# Designing a minibinder against a DUF1905 domain-containing protein

The target is a DUF1905 domain-containing protein from Hyphomicrobiales.

Target sequence: MFRCEVQAEIWVYPGKGGWHFVTLPLEPGAWIKTAMVGMARPWGSLGVEAVIGQTRWRTSLFPDKKSGSLLLPIKTAVRVREGLRAGDTANLTIEIEL

Starting binder sequence: DEEEKEEENHGLRVQMFVMYLAVEEKMEEYGFSEEDIKFVRLIFEGFLPLLLAAGGSFKEKQKAQDKFYEKILKIIEEAKKLQ

In silico complex, binder last:
Amino acid sequence: MFRCEVQAEIWVYPGKGGWHFVTLPLEPGAWIKTAMVGMARPWGSLGVEAVIGQTRWRTSLFPDKKSGSLLLPIKTAVRVREGLRAGDTANLTIEIEL
Amino acid sequence: DEEEKEEENHGLRVQMFVMYLAVEEKMEEYGFSEEDIKFVRLIFEGFLPLLLAAGGSFKEKQKAQDKFYEKILKIIEEAKKLQ
Repeated sequence: MFRCEVQAEIWVYPGKGGWHFVTLPLEPGAWIKTAMVGMARPWGSLGVEAVIGQTRWRTSLFPDKKSGSLLLPIKTAVRVREGLRAGDTANLTIEIEL
Repeated sequence: DEEEKEEENHGLRVQMFVMYLAVEEKMEEYGFSEEDIKFVRLIFEGFLPLLLAAGGSFKEKQKAQDKFYEKILKIIEEAKKLQ
């Protein structure tokens, strides 16, 4: 199992659905893409486990051409439990089973 | 104009991902199995390349994407009633 820690600001996608995301910093994003080569779904999404504070959940990383990195969605239950909102900086641990 | 088309396609991809996330969350709330959720994910994954390859304007593709999303939501709501 591989683990990395990142810090990123939460933002809201402006389209339908209105989901909250963080954009991973470039270096961790590149590392994860390399570590998970051959594990991508047709979207290029990558299944990972994420930890914020006391909350652990499974999620998917989505390649983002604009940033050159990966988007990590933060579902409502996680945000409510951890008291997070758009504009906050989240400290995340991303765990990958290889 | 190639940059515009690529930007439009990226927008369709991100919107499709967001729509899937909304459906996944609703299915989890409704208590659907992980197998059922995986099946729906595969439907979204299959629809996206067809949408991108289809003829038509960006606006027409957005409309098709919206119709697809609404149909999936309707199926999920009907399936919930059968539980």

Every structure and every effect on binding described here is a computed prediction, not a measurement.

## Helix 1 and the target's aromatic patch

The first design replaces two residues in the binder's helix 1, F17->L and E25->W, and predicted affinity falls. Originally, F17 sits among target F21, W43, F62 and P73, while E25 rests on target W19 and hydrogen-bonds to T76. The variant cannot be placed reliably on the target. Losing the carboxylate that bonds to T76 is a plausible cause, though neither replacement is isolated.

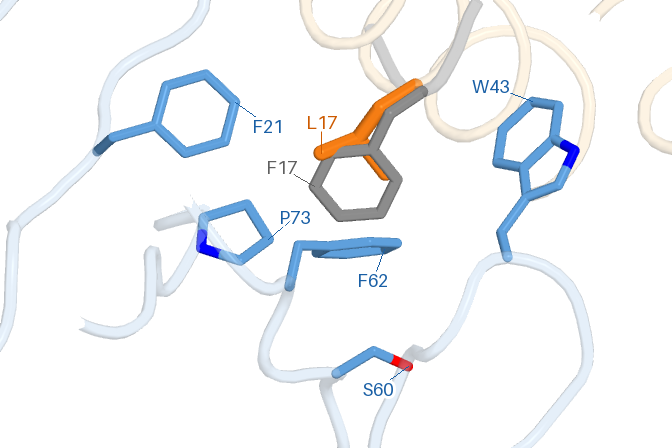
F17->L, with the old side chain gray, the new one orange, and target F21, W43, S60, F62 and P73 blue. These views use one predicted model apiece and draw its polar contacts as dashes; some don't hold up in repeat predictions, and the text doesn't count them.

With V18->Y and L48->Y, predicted affinity drops below that of the start. The small V18 fits between target Y13, G17, W19 and F21, and L48 in helix 2 lies against target W43. Tyrosine may be too bulky at either site, but there is no dependable model of this complex to show it.

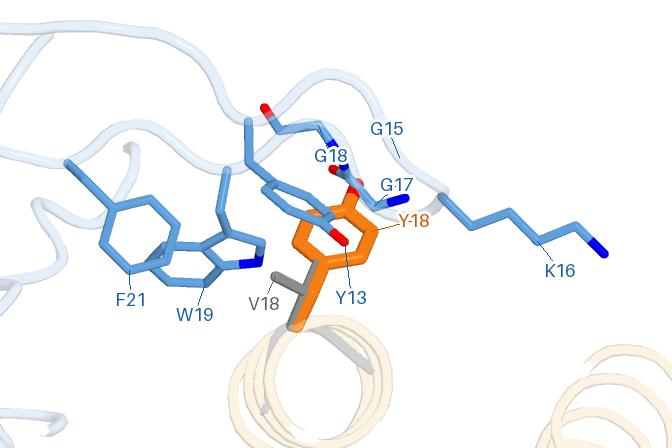
V18->Y, overlaid on the earlier design's pose, near target Y13, G17, W19 and F21.

Combining Q15->E with E77->K leaves predicted affinity about the same. Q15 touches target K16 and bonds to its backbone, whereas the glutamate bonds to target Y13, and binder M19 picks up a contact with K16. One hydrogen bond apparently stands in for another. Position 77, in helix 3, has no lasting contact either way. The start remains the best design so far.

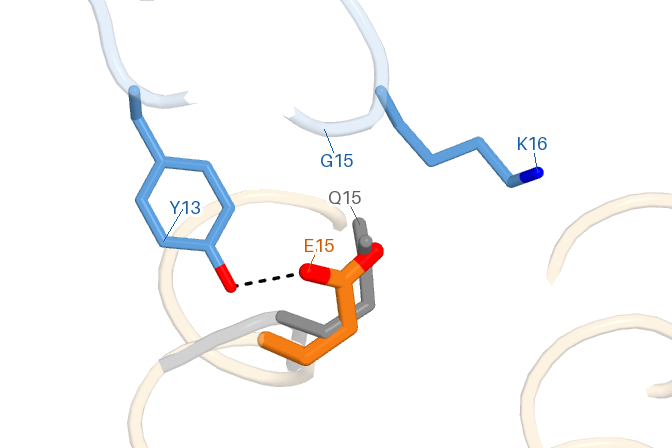
Q15->E beside target Y13, G15 and K16.

Predicted affinity holds steady after F17->V and D66->S. Valine keeps contact with target W43 and F62 but no longer reaches F21 or P73. In helix 3, the salt bridge from D66 to target K16 gives way to a glancing touch from serine. The contacts do not explain why these losses cost so little.

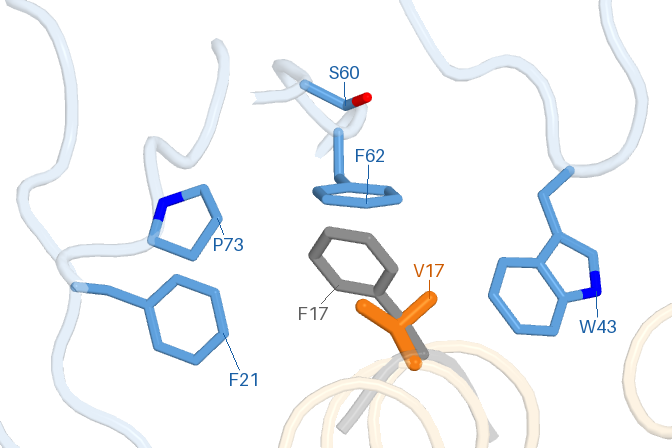
F17->V among target F21, W43, F62 and P73.

The next design pairs H10->Q with F17->L, with no clear change in predicted affinity. H10 lies against target D64 and K65, which glutamine only grazes. Leucine retains target F21, W43 and F62 while losing P73, and binder M19 again meets target K16. Since leucine is tolerated here, the first design probably suffers from E25->W or from that particular combination.

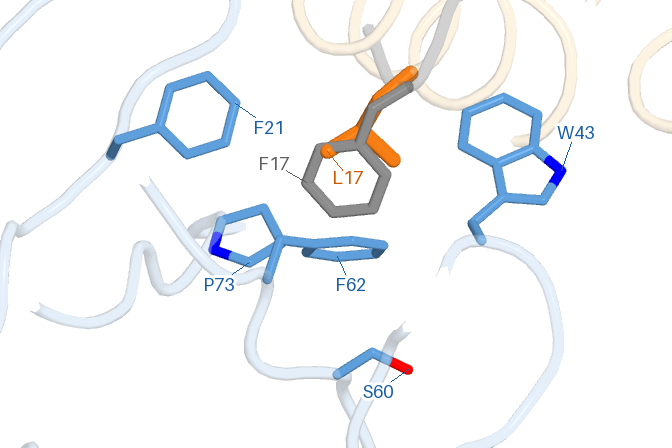
F17->L facing target F21, W43, F62 and P73.

Q15->E and F17->Y together give much the same predicted affinity as the start. E15 bonds to target Y13 and forms a salt bridge with K16. Y17 stays against target F21, W43 and F62 and adds a hydrogen bond to S60. It loses target P73, however, and binder E25 loses its bond to the backbone of target T76, so gains and losses may cancel.

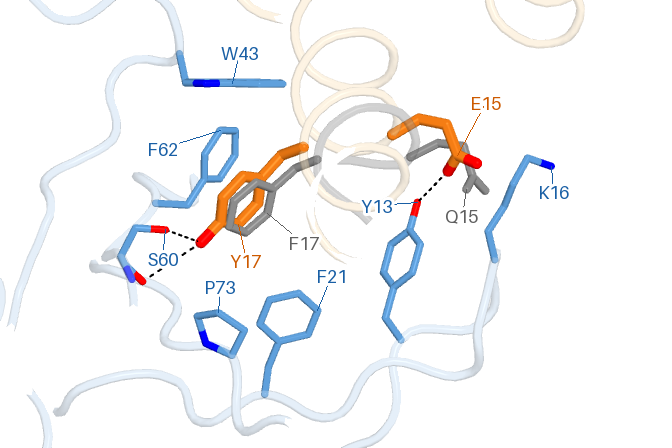
F17->Y and Q15->E with target Y13, K16, F21, W43, S60 and F62.

## Helices 1 and 2 around target W43

E6->Y and F44->G lower predicted affinity. In the starting design, E6 in helix 1 touches target K65, and F44 in helix 2 leans on target W43. No reliable bound arrangement emerges for the variant. Glycine removes an aromatic contact and tends to destabilize helices, which could account for the fall, although the tyrosine may contribute.

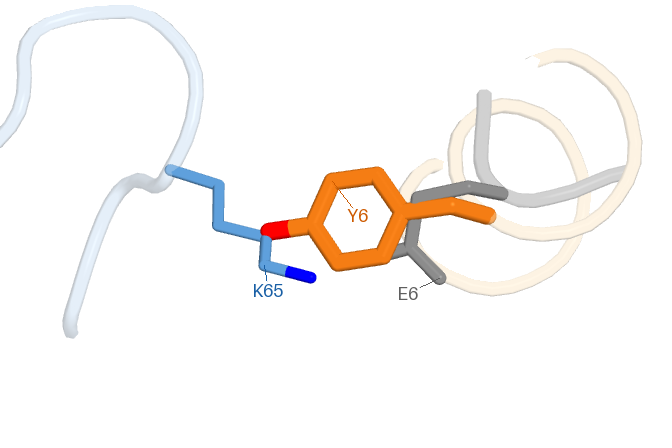
E6->Y, overlaid on the earlier design's pose, next to target K65.

On its own, R41->D in the binder's helix 2 makes little difference to predicted affinity. The arginine has no persistent partner, while aspartate forms a salt bridge with the target's own R41. Binder E25 meanwhile loses a hydrogen bond to target T76. That loss may offset the new charge pair, or the pair may simply be worth little in water.

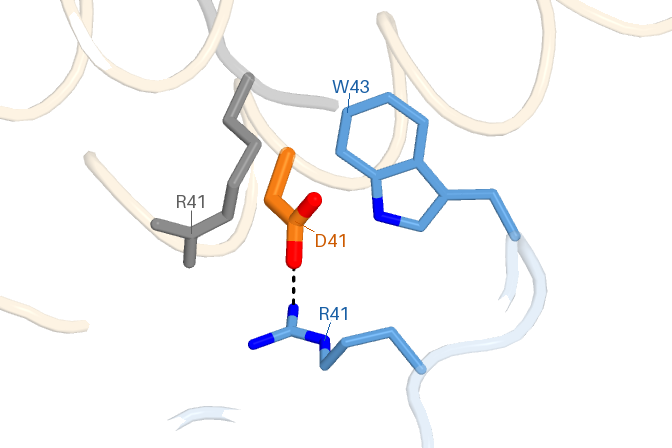
Binder R41->D near target R41 and W43.

Predicted affinity falls when L21->V is combined with E45->W. L21 in helix 1 normally nestles against target W19, F21 and P73, and E45 in helix 2 lies along target P42 and W43. Valine might leave a gap and tryptophan might crowd the target's loop, but the variant's placement is too uncertain to tell.

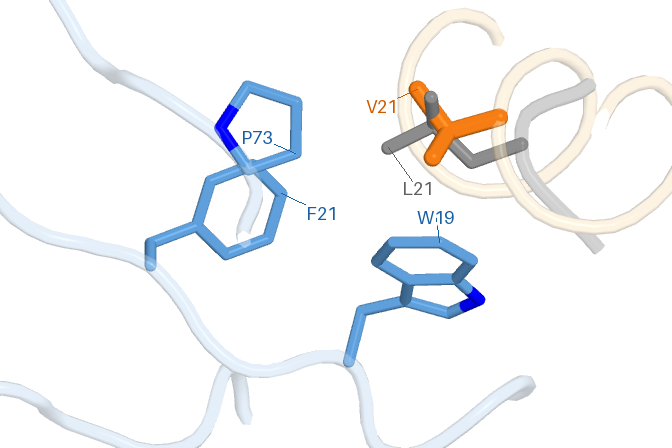
L21->V against target W19, F21 and P73.

Introducing two tryptophans, F17->W and R41->W, leaves predicted affinity essentially level. W17 keeps the phenylalanine's partners and also reaches target L71, and W41 finds target P42. Against that, the salt bridges from binder E28 to target K75 and from binder D66 to target K16 disappear, perhaps balancing the extra packing. No replacement has yet been carried forward.

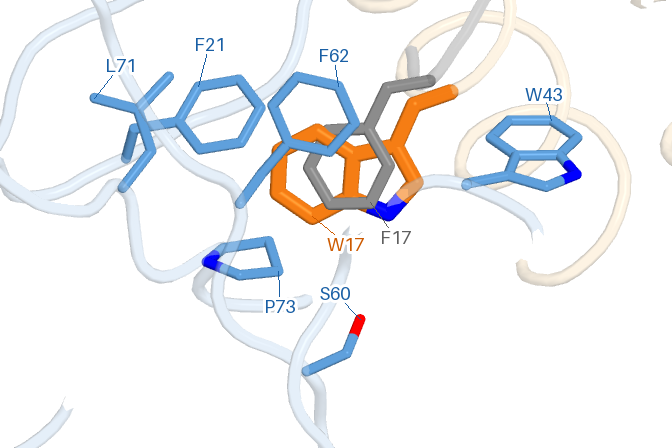
F17->W surrounded by target F21, W43, F62, L71 and P73.

With V14->L and Y20->F in helix 1, predicted affinity rises sharply. Both positions keep their partners: target Y13 and F62 for residue 14, and target W43 for residue 20. Nearby, binder H10 gains a hydrogen bond to the backbone of target P63, and binder F17 reaches target S45. A longer aliphatic side chain and a ring without its hydroxyl may seat the helix better on this nonpolar surface, though their shares cannot be separated. This becomes the best design so far.

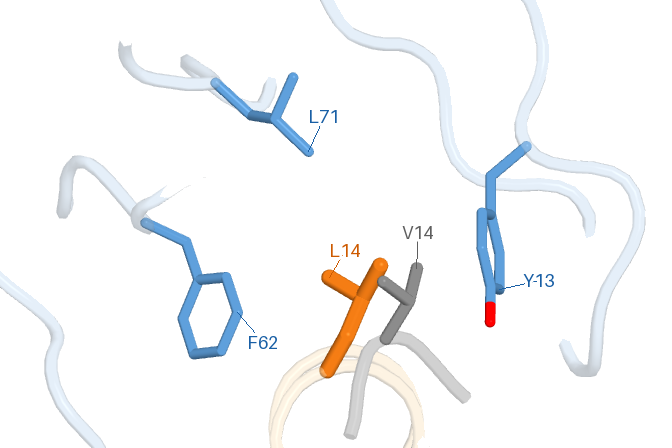
V14->L beside target Y13, F62 and L71.

## The rim near target K16, R41 and K65

Adding H10->N to that design has no appreciable effect on predicted affinity. Histidine contacts target F62, P63 and K65 and bonds to the P63 backbone, while the smaller asparagine keeps only K65. That bond therefore seems dispensable, or is compensated as binder L14 reaches target L71 and binder Q15 meets target Y13. The histidine stays.

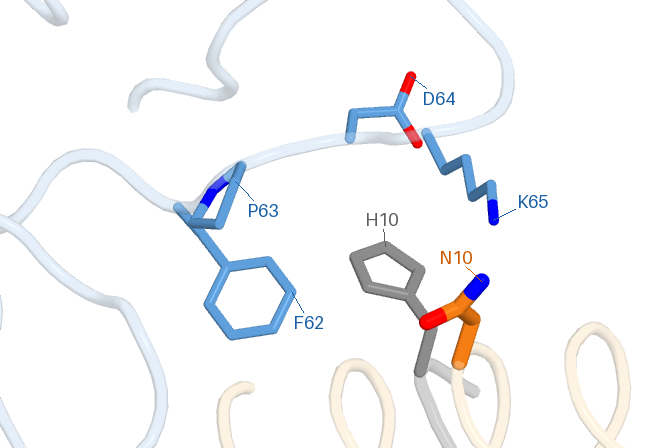
H10->N along target F62, P63, D64 and K65.

The single replacement M19->Y in helix 1 brings a large rise in predicted affinity. Both side chains lie against target K16, but a flat aromatic ring may support the lysine's long chain better than flexible methionine does. Binder D66 also settles against K16, and binder L14 and Q15 gain target L71 and Y13, respectively. Other contacts lapse, including binder V18 with target W19, so the mechanism is uncertain. Y19 is carried forward.

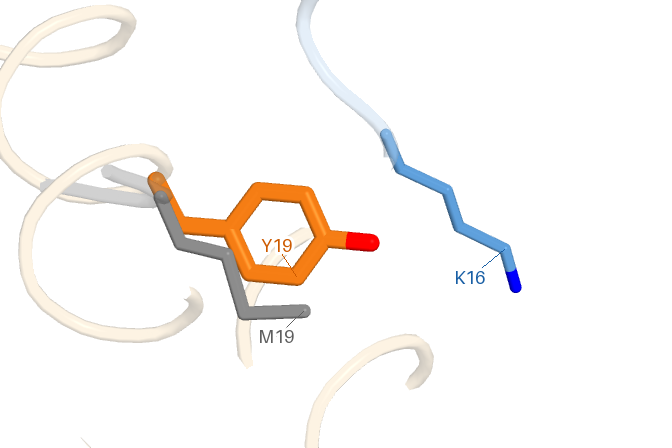
M19->Y next to target K16.

A22->K with R41->K roughly matches the best design so far in predicted affinity. A22 in helix 1 only brushes target W19, whereas lysine lies along G17 and W19. Binder R41 sits close to the like-charged target R41, and its replacement bonds to target S60. These apparent gains may be offset by binder E25 losing its bond to the backbone of target T76. Neither lysine is kept.

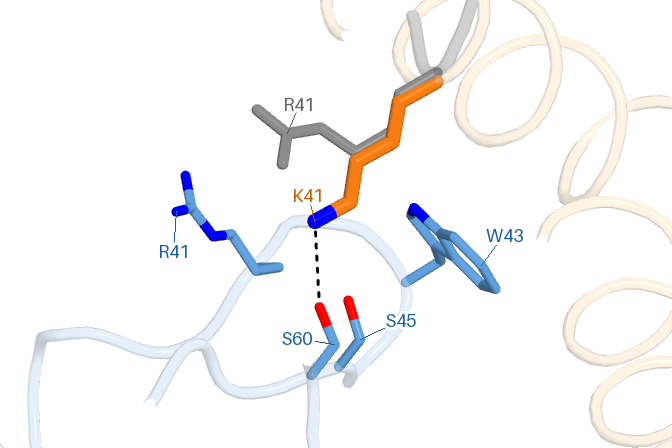
Binder R41->K near target R41, W43, S45 and S60.

When H10->Y is paired with R41->Q, predicted affinity rises. Tyrosine preserves the histidine's hydrogen bonds to the backbone of target P63 and K65, and extends its packing from K65 alone to F62, P63 and D64 as well. Glutamine scarcely meets target R41 and W43, but it removes a positive charge beside the target's arginine. Broader packing, less repulsion or both could be responsible. Both replacements join the best design so far.

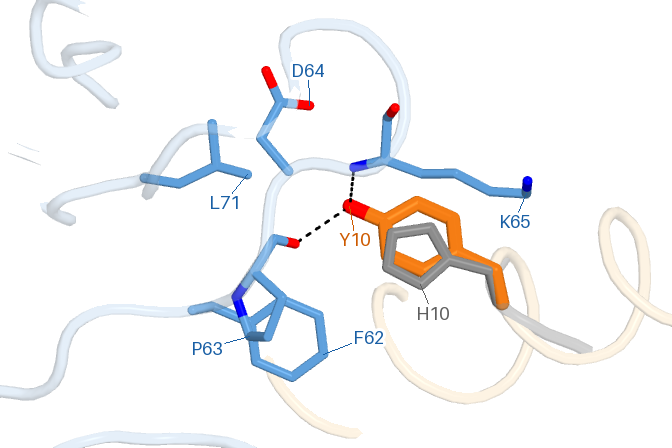
H10->Y with target F62, P63, D64, K65 and L71.

## The nonpolar face of helix 1

L21->Y and Q41->Y send predicted affinity steeply down. Y21 still touches target W19 and P73, but exchanges the leucine's contact with F21 for T59, suggesting that the ring does not fit the same recess. Y41 rests on target P42, and binder E45 loses both its salt bridge to target R41 and its contact with W43. Tryptophan at 41 also meets P42 without a net penalty in an earlier design, which points toward position 21 without proving it. The pair is dropped.

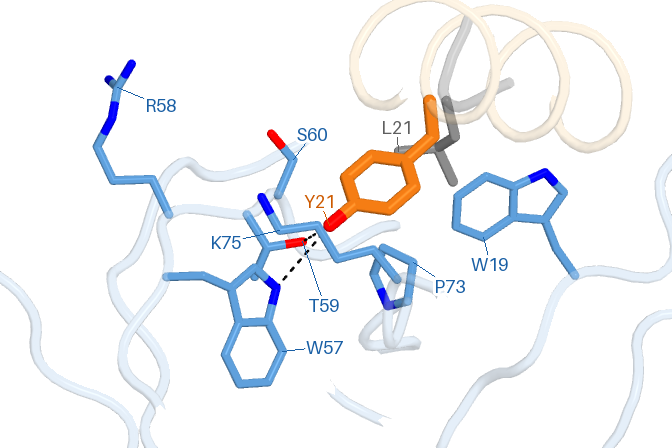
L21->Y among target W19, T59, S60, P73 and K75.

For R13->Y with L14->F, predicted affinity falls. At binder position 13, either side chain only skims target W43 and F62. F14 adds target F21 and L71 to the leucine's partners, yet binder Y10 loses its packing against target D64, as does binder Q15 against target Y13 and K16. The larger ring may gain its contacts by nudging the helix away from others. Neither replacement is retained.

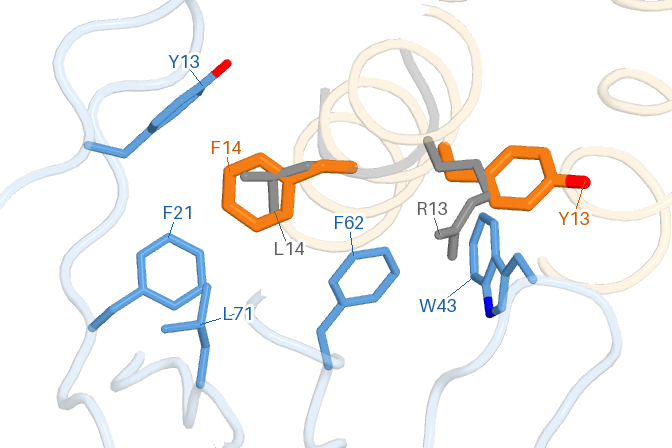
Binder L14->F and R13->Y with target Y13, F21, W43, F62 and L71.

Pairing R13->Y instead with F20->I produces a large fall in predicted affinity relative to the best design so far. The new tyrosine rests on target F62, but isoleucine fails to maintain the phenylalanine's contact with target W43, and binder M16 loses W43 too. A short, branched side chain probably cannot cover the tryptophan as a ring does. R13->Y appears in both of these weaker designs, however, and may share the blame.

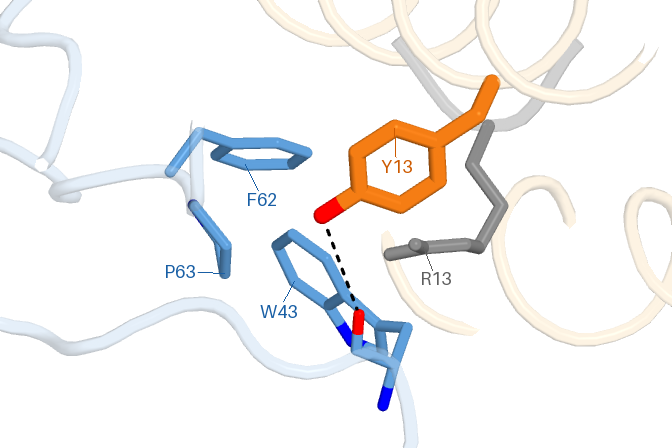
R13->Y near target W43, F62 and P63.

## What the interface favors

The best design overall carries H10->Y, V14->L, M19->Y, Y20->F and R41->Q, and its predicted affinity is far above that of the start.

Final binder sequence: DEEEKEEENYGLRLQMFVYFLAVEEKMEEYGFSEEDIKFVQLIFEGFLPLLLAAGGSFKEKQKAQDKFYEKILKIIEEAKKLQ

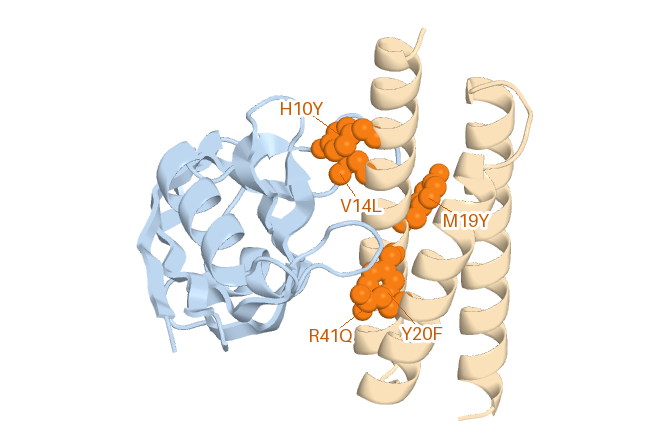
The final complex, with the target pale blue, the binder pale orange and side chains that differ from the start as orange spheres.

The predictions favor a helix with a closely fitted nonpolar face. Binder L14, F17, V18 and L21 cover the patch formed by target Y13, W19, F21, F62 and P73, while binder M16, F20, F44 and L48 gather around target W43. Leucine at 14 and phenylalanine at 20 are strongly favored as a pair. Position 17 appears permissive despite its central location, with valine, leucine, tyrosine and tryptophan each occurring in a design of unchanged predicted affinity.

At the rim, the clearest single preference is tyrosine at binder position 19, against target K16. Tyrosine at 10, along target F62 to K65, is favored together with neutral glutamine at 41. The best design also keeps binder E25 bonded to target T76, and binder E28, E45 and D66 paired with target K75, R41 and K16, respectively. Designs that add salt bridges from positions 15 or 41 bring no predicted gain.

The cautions all come from paired replacements, so they are less certain for any one position. The predictions disfavor designs that put large aromatic side chains at binder positions 13, 14, 18, 21, 25, 45 or 48, and designs that shrink F20, L21 or F44. They favor side chains sized to the space available, which leave their neighbors' contacts intact and keep target W43 covered.